# Minibinder design review: a fluoroacetyl-CoA-specific thioesterase-like protein

The target is a fluoroacetyl-CoA-specific thioesterase-like domain-containing protein from the Terrabacteria group, and the sequence may cover just one domain.

Target sequence: MLSAGTTNTEEIMVSDSNTALSMGSGTLRVFATPAMIALMEGTAAQSVEPLLEKGQTTVGTEISIKHVSASPVGAHIRCESTLTEVNDRALTFEVKAYDNAGLIGEGTHHRFIVDAAKFYKKATGKLA

Starting minibinder, 90 residues: QNVLDRVDKDSDKMQIVVRNLLSGALEIEKVKPSETVSAAVSAAKDSEFSLKVMFLDKNGQLQQSEFNYFTVKAGETRTVTFNLRTDKIQ

A model of the two together, with the target as the first chain:
């Protein structure tokens, strides 16, 4: 079930909702690095979510990527994740993103399997 | 080989995954394997969507269909039906 080799693919378009200008990560109307990272994390998270035990989810613990090419508003972005290692509750992914002209970013992403309700309660407990 | 021939028909892992390509919003609906599966899709603005189906195959591996694309006009709701035998929306 959950094993190395598991893949997922997701697509979005670059729009004014996810440019560096609109997200405040830069001044140009190009696909924002944080938007690419969000897509990469989401692609990896979704690749394993159906295979987890009831009440479990994953949370991101690390992402290390290069964003090597800019994409303009209107471009299609495709992201691919591959689960490369399962070590108890720790998961390692390779993530790659592409636009119409080729690779725009790649790197490694780490996620951890947690009990969703318990993890969230711990987080909100910081405001108690 | 089409999704119908590949799917573990006893699995509870099949999902319709729909993304509004304009907004980036993602909707996921669990469904039982059948010759067709459907989802209702609404749009606040004229939008293009992608649809795929994720499923557990007979070897226990999570798989996905090819993406299918469609549009929904602002203020409308479209029922989109994916045919597992053709791997296409109707």
């Amino acid at each position: 079930m959950l094993s190395a080799g598991t893949t997922n693919t997701e697509e979005i378009m670059v729009s004014d909702s996810n440019t560096a200008l609109s997200m405040g990560s830069g001044t140009l109307r190009v696909f924002a690095t944080p938007a690419m990272i969000a897509l990469m994390e989401g692609t990896a998270a979704q690749s394993v979510e159906p295979l987890l035990e009831k009440g479990q989810t994953t949370v991101g613990t690390e992402i290390s990527i290069k964003h090597v090419s800019a994409s303009p508003v209107g471009a299609h972005i495709r992201c691919e994740s591959t689960l490369t290692e399962v070590n108890d509750r720790a998961l390692t992914f390779e993530v790659k993103a592409y636009d119409n002209a080729g690779l725009i970013g790649e790197g490694t992403h780490h996620r951890f399997i947690v009990d969703a309700a318990k993890f969230y309660k711990k987080a909100t407990g910081k405001l108690a | 080989q089409n999704v119908l021939d590949r799917v573990d028909k006893d699995s509870d892992k099949m999902q319709i995954v729909v993304r509004n390509l304009l907004s980036g919003a993602l909707e996921i609906e669990k469904v039982k394997p059948s010759e067709t599966v459907s989802a209702a899709v609404s749009a606040a603005k004229d939008s293009e969507f992608s649809l795929k189906v994720m499923f557990l195959d007979k070897n226990g591996q999570l798989q996905q269909s090819e993406f299918n694309y469609f549009t929904v006009k602002a203020g409308e709701t479209r029922t989109v039906t994916f045919n597992l035998r053709t791997d296409k929306i109707q």

The site centres on a target strand, T7 to M13, which carries the acidic pair E10 and E11. It extends to neighbouring loops and to a helical patch formed by Q46, S47, P50 and L51. All structures and binding outcomes here come from computation, not measurement.

In the starting design, binder R19 and K52 form salt bridges with target E10, while binder K52 and Q64 hydrogen-bond to the backbone of target T9. Binder L21 and F67 rest against the same strand, and binder L26 and L62 against the helical patch. Each variant is built on the running best, initially this design, and compared with it.

## R19V/G60N/Y69Q

R19V/G60N/Y69Q leaves the binder with far weaker predicted binding. Originally, binder R19 pairs with target E10, binder Y69 hydrogen-bonds to target E11, and binder G60 grazes target M1. The variant cannot be placed reliably on the target, so its contacts are unknown, and this result alone does not single out one replacement.

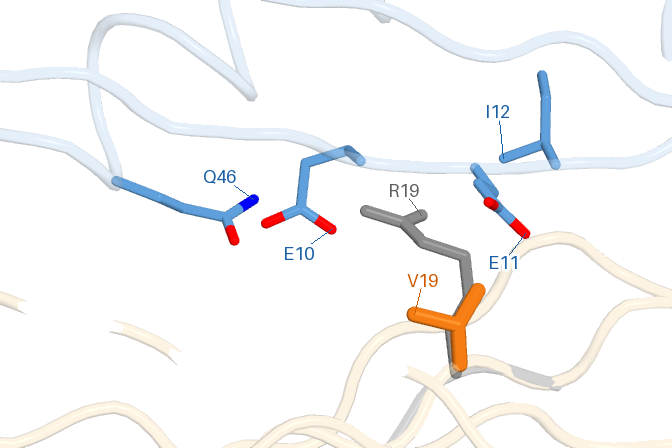
R19V overlaid on the earlier pose near target E10, E11, I12 and Q46, with the old side chain gray, the new one orange and target residues blue. These views use one predicted model apiece and draw its polar contacts as dashes; the text counts only contacts that most of the models share.

## R19Y

R19Y is flagged for a large predicted loss of affinity. Besides its salt bridge to target E10, this arginine in the binder's first strand bonds to the backbone of target E11 and lies against target I12. With tyrosine, no dependable pose emerges. A neutral ring presumably cannot substitute for a flexible, positive side chain beside an acidic strand.

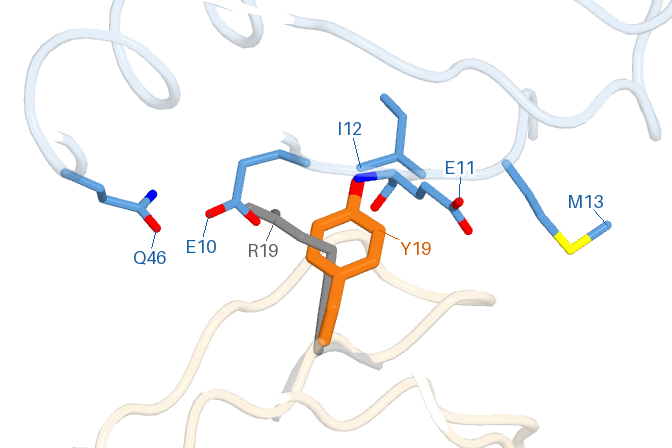
R19Y overlaid on the earlier pose, with target E10, E11, I12, M13 and Q46.

## Q64A

Carrying Q64A, the binder forms a modelled interaction far weaker than that of the running best. Binder Q64, in the fifth strand, hydrogen-bonds to the backbone of target T9. Alanine's side chain cannot do this, and the variant's binding mode is uncertain, which suggests that the amide helps position the binder.

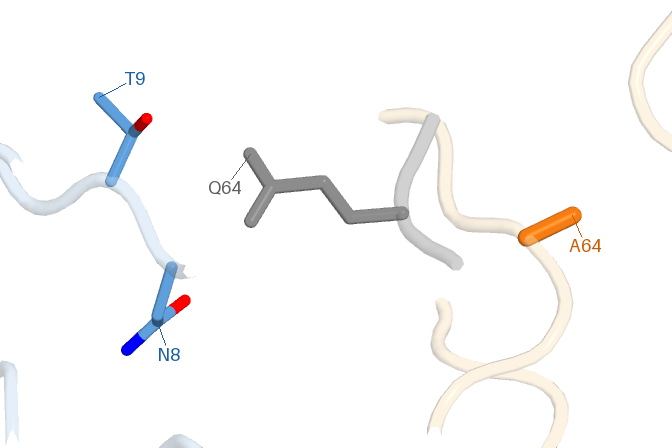
Q64A overlaid on the earlier pose, with target N8 and T9.

## K13L

With K13L, the design is predicted to be a poorer binder than the running best. The lysine, in a binder loop, hydrogen-bonds to the backbone of target P50, whereas leucine only brushes target P50 and L51. So little nonpolar contact apparently fails to repay the lost bond. The starting design remains the running best.

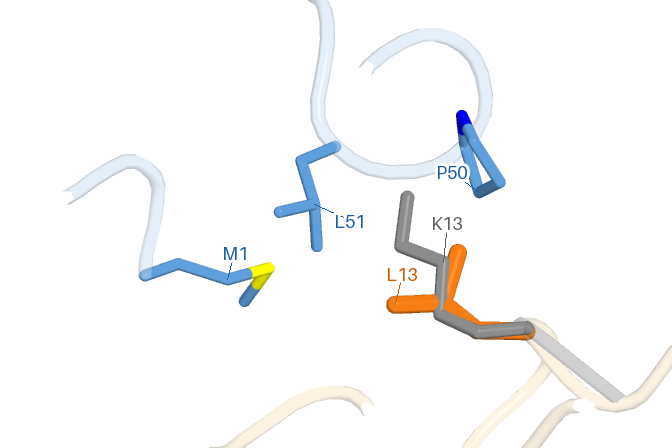
K13L beside target M1, P50 and L51.

## V17R/L22F/F67L

After V17R/L22F/F67L, the binder is expected to gain affinity, and all three replacements are carried forward. In the binder's first strand, V17 has no lasting contact, but the longer R17 lies against target Q46 and bonds to its backbone. In the binder's loops, position 22 trades a backbone hydrogen bond with target S15 for packing against target M13, and L67 only skims target T9 and E11, where phenylalanine sat more closely.

Elsewhere, binder Q61 gains a hydrogen bond to target S3, and binder R19 loses its bond to the target E11 backbone. The added reach of binder R17 is a plausible benefit, but no replacement is tested alone.

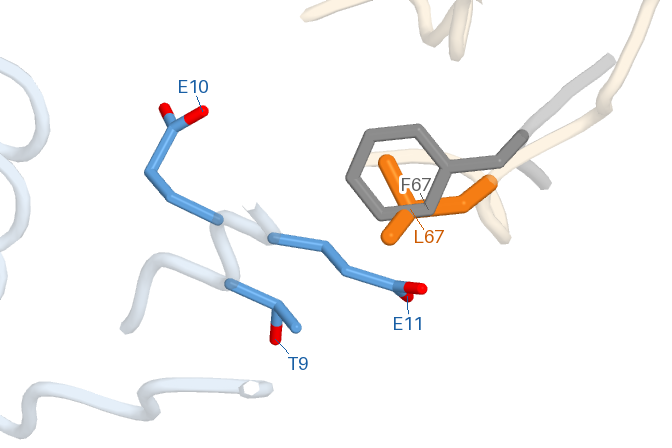
F67L beside target T9, E10 and E11.

## Y69R

Y69R makes the design a stronger binder in the prediction, and it joins the running best. In the binder's sixth strand, tyrosine touches and hydrogen-bonds to target E11. Arginine instead forms a salt bridge with it and rests against target H76. Binder R17 also gains a salt bridge to target E10, binder E48 a hydrogen bond to target H76, and binder S50 a contact with target E11. A better charge match with the acidic strand probably explains the gain.

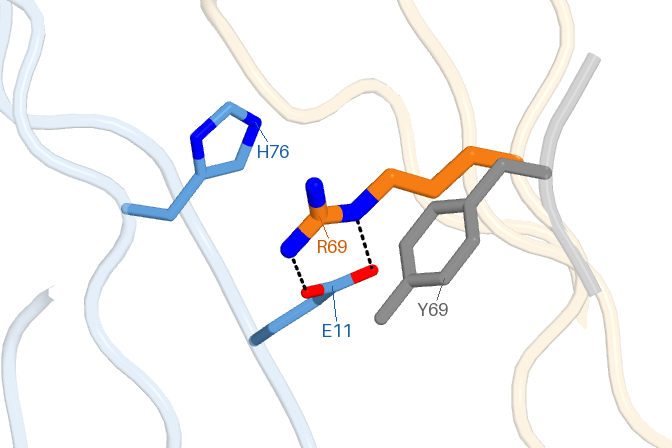
Y69R beside target E11 and H76.

## A44E

A44E is flagged as making no predicted difference to affinity and is not kept. Neither residue at this binder loop position engages the target steadily. Binder L21 loses its packing against target M13 without evident cost.

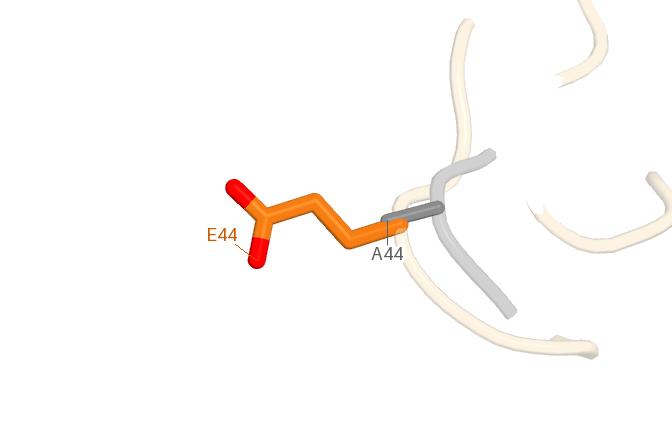
A44E, with no target residue close enough to draw.

## E27V

Carrying E27V, the binder forms a computed interaction that roughly matches that of the running best, which stays unchanged. This position in the binder's second strand has no persistent contact with either side chain. Packing between binder L21 and target M13 again lapses.

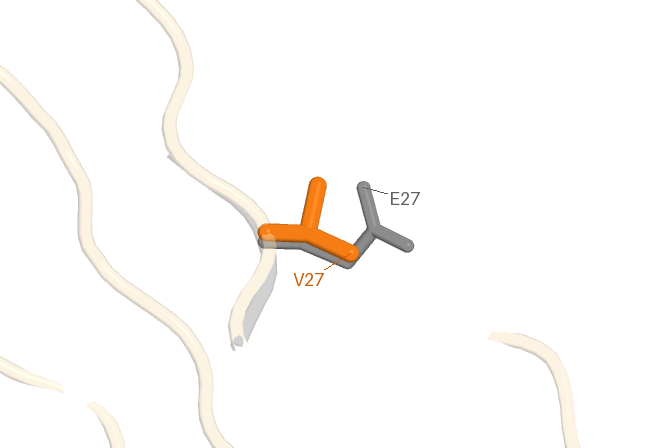
E27V, with no target residue within drawing range.

## R19F/E48W/Q64I

With R19F/E48W/Q64I, the design is predicted to bind far more poorly than the running best. Hydrophobic side chains displace the polar ones that link binder R19 to target E10 and Q46, binder E48 to target H76, and binder Q64 to the target T9 backbone. No trustworthy pose results. This fits the earlier losses at binder positions 19 and 64, but leaves the effect of E48W unknown.

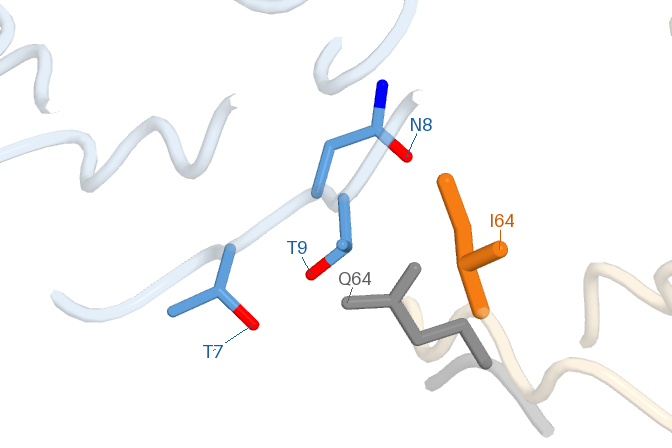
Q64I overlaid on the earlier pose, with target T7, N8 and T9.

## G60S/L67H/R69Y

After G60S/L67H/R69Y, the binder shows a predicted loss in affinity. Binder S60 preserves glycine's backbone bond with target M1, and position 67 exchanges packing against target E11 for contact with target T9 and a bond to its backbone. Binder Y69 reduces the salt bridge with target E11 to a hydrogen bond, and binder positions 48 and 69 both lose target H76. Undoing Y69R is the likeliest cause, although the other replacements may contribute.

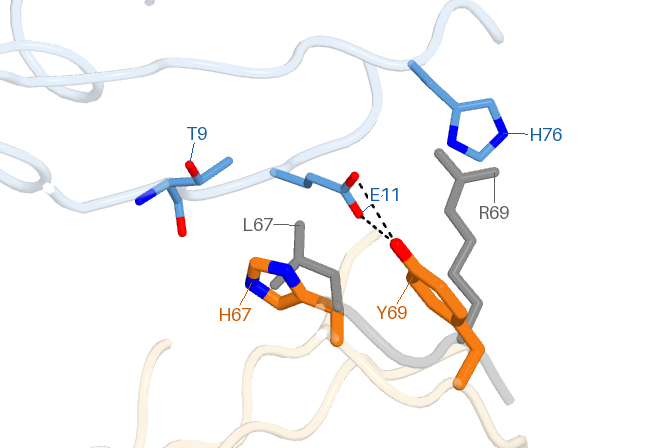
R69Y and L67H beside target T9, E11 and H76.

## Q15M

Q15M leaves the design a weaker binder in the model. Glutamine, in the binder's first strand, just reaches target P50, while methionine settles against it. Binder R17 also moves its hydrogen bond from the backbone of target Q46 to the side chain. These contacts do not clearly explain the loss.

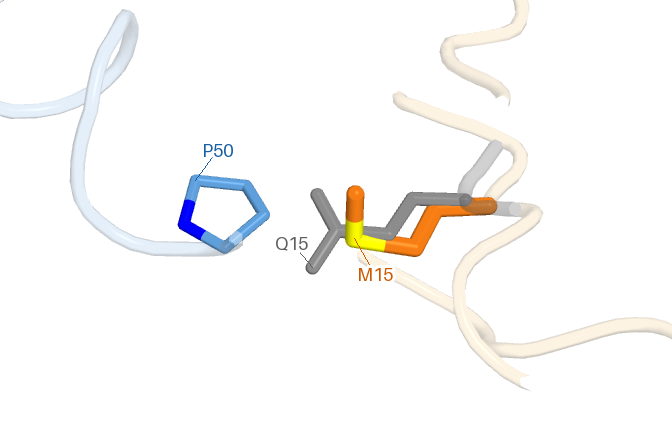
Q15M beside target P50.

## Q15S

Q15S is flagged for a predicted affinity gain and is carried forward. Serine gives up the marginal contact with target P50. Binder F22 gains a backbone hydrogen bond to target S17, while binder R17 trades its salt bridge with target E10 and its earlier contacts with target Q46 for a bond to the Q46 side chain. Together with Q15M, this suggests that a small side chain suits the position, though the contacts leave the reason unclear.

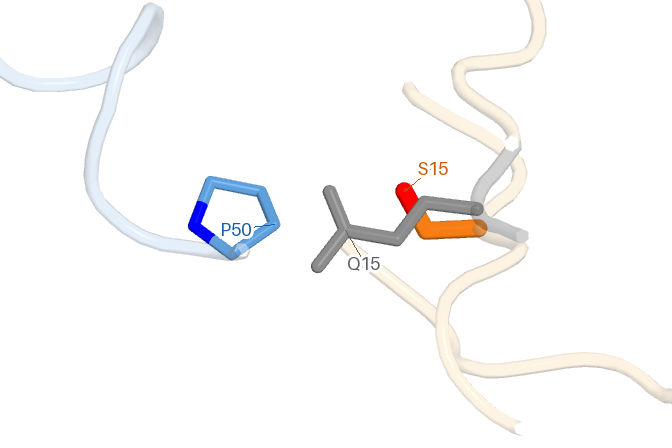
Q15S beside target P50.

## L62Q

Carrying L62Q, the binder forms a weaker predicted interaction than the running best. Leucine, in the binder's fifth strand, nestles against target P50 and L51. Glutamine retains the L51 contact and bonds to the backbone of target S47, but loses P50. This nonpolar patch seems to prefer hydrophobic cover to an added hydrogen bond.

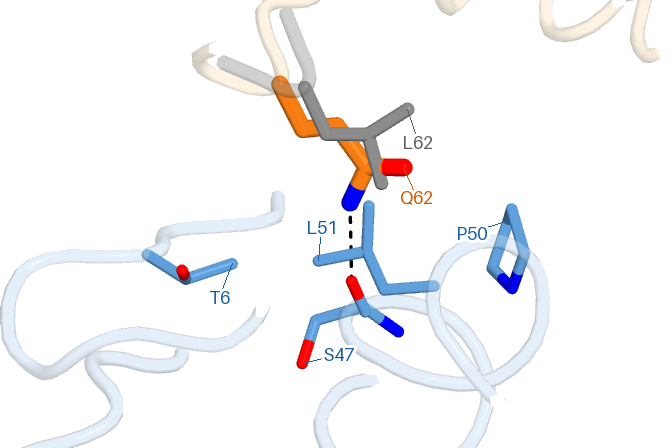
L62Q beside target T6, S47, P50 and L51.

## I28T

With I28T, the design is expected to be a poorer binder than the running best. Isoleucine, in the binder's second strand, has only glancing contact with target Q46, and threonine has none that persists. Binder R17 reverts to its contacts from before Q15S, including the salt bridge with target E10. The cost may be indirect, perhaps through the binder's own packing.

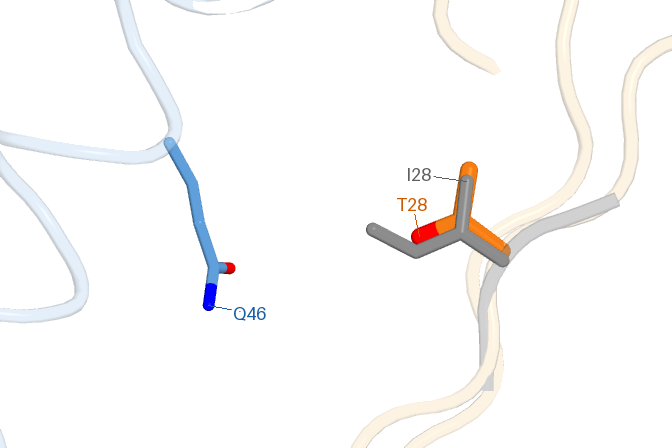
I28T beside target Q46.

## L21S/F22M/L62M

After L21S/F22M/L62M, the binder loses computed affinity relative to the running best. The backbone hydrogen bonds of binder positions 21 and 22 survive, and binder M62 still covers target P50 and L51. However, binder S21 and S50 lack the former packing against target E11, and binder M22 lacks that against target M13. Reduced side-chain packing plausibly accounts for the loss, but no replacement is isolated.

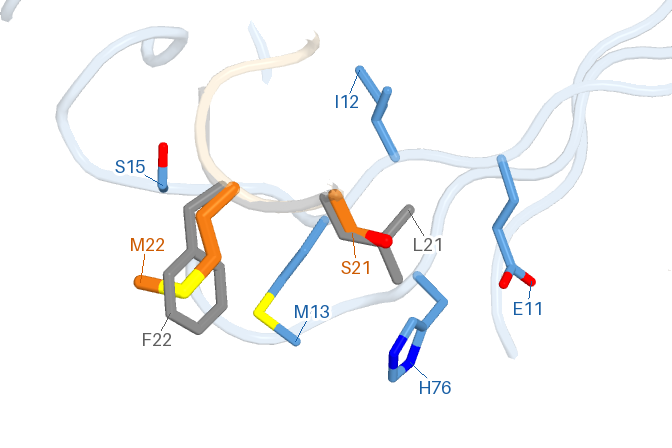
F22M and L21S beside target E11, I12, M13, S15 and H76.

## A44E in the Q15S background

A44E again leaves the design an about equally good binder by prediction, and it is not kept. The loop position still has no stable contact with the target, and the rest of the interface is unchanged.

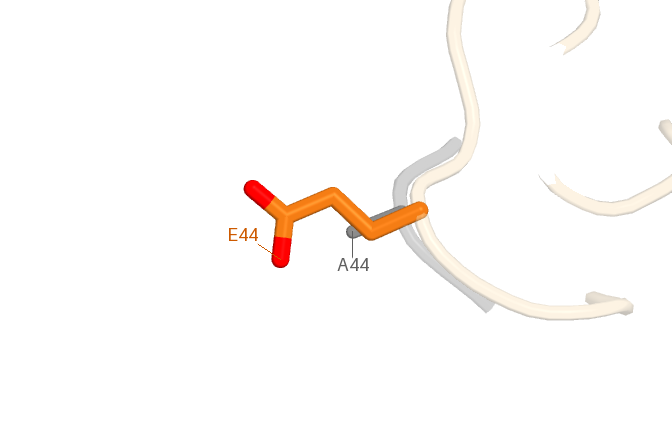
A44E, with no target residue near enough to show.

## L4Y/E27V/Q63E

L4Y/E27V/Q63E is flagged as roughly neutral for predicted affinity, so the running best stands. These binder positions lie in a loop, the second strand and the fifth strand, respectively. None holds a target contact before or after, which probably explains the tolerance.

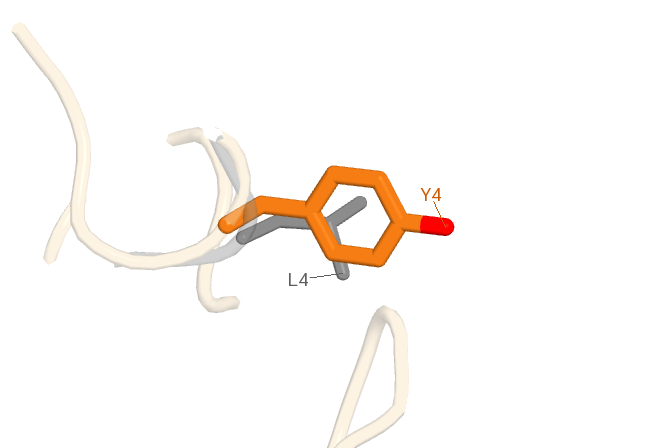
L4Y, with no target residue close enough to draw.

## The overall best and what the target wants

The overall best carries Q15S/V17R/L22F/F67L/Y69R. It is predicted to bind far better than the starting design, with a confidently modelled interface.

Final sequence: QNVLDRVDKDSDKMSIRVRNLFSGALEIEKVKPSETVSAAVSAAKDSEFSLKVMFLDKNGQLQQSELNRFTVKAGETRTVTFNLRTDKIQ

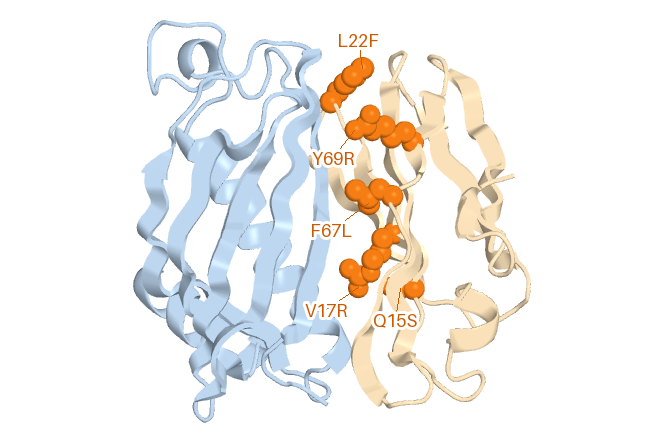
The final complex, with the target pale blue, the binder pale orange and side chains that differ from the start as orange spheres.

The predictions favor positive side chains facing the target's acidic strand: binder R19 and K52 at target E10, and binder R69 at target E11. They also favor hydrogen bonds to the target backbone, from binder Q64 to T9 and from binder K13 to P50. Single replacements support each of these except K52, which is never varied. Binder R17 and E48 add bonds to target Q46 and H76, respectively, though their separate value is untested.

Around these polar contacts, the predictions favor hydrophobic packing, with binder L21 and F22 over target E11 to M13 and binder L62 against target P50 and L51. They also prefer a small serine at binder position 15 and isoleucine over threonine at 28. They argue against uncharged replacements for binder K13, R19 or R69, a nonpolar residue at 64, glutamine at 62 and methionine at 15. The replacements tried at binder positions 4, 27, 44 and 63 make little predicted difference.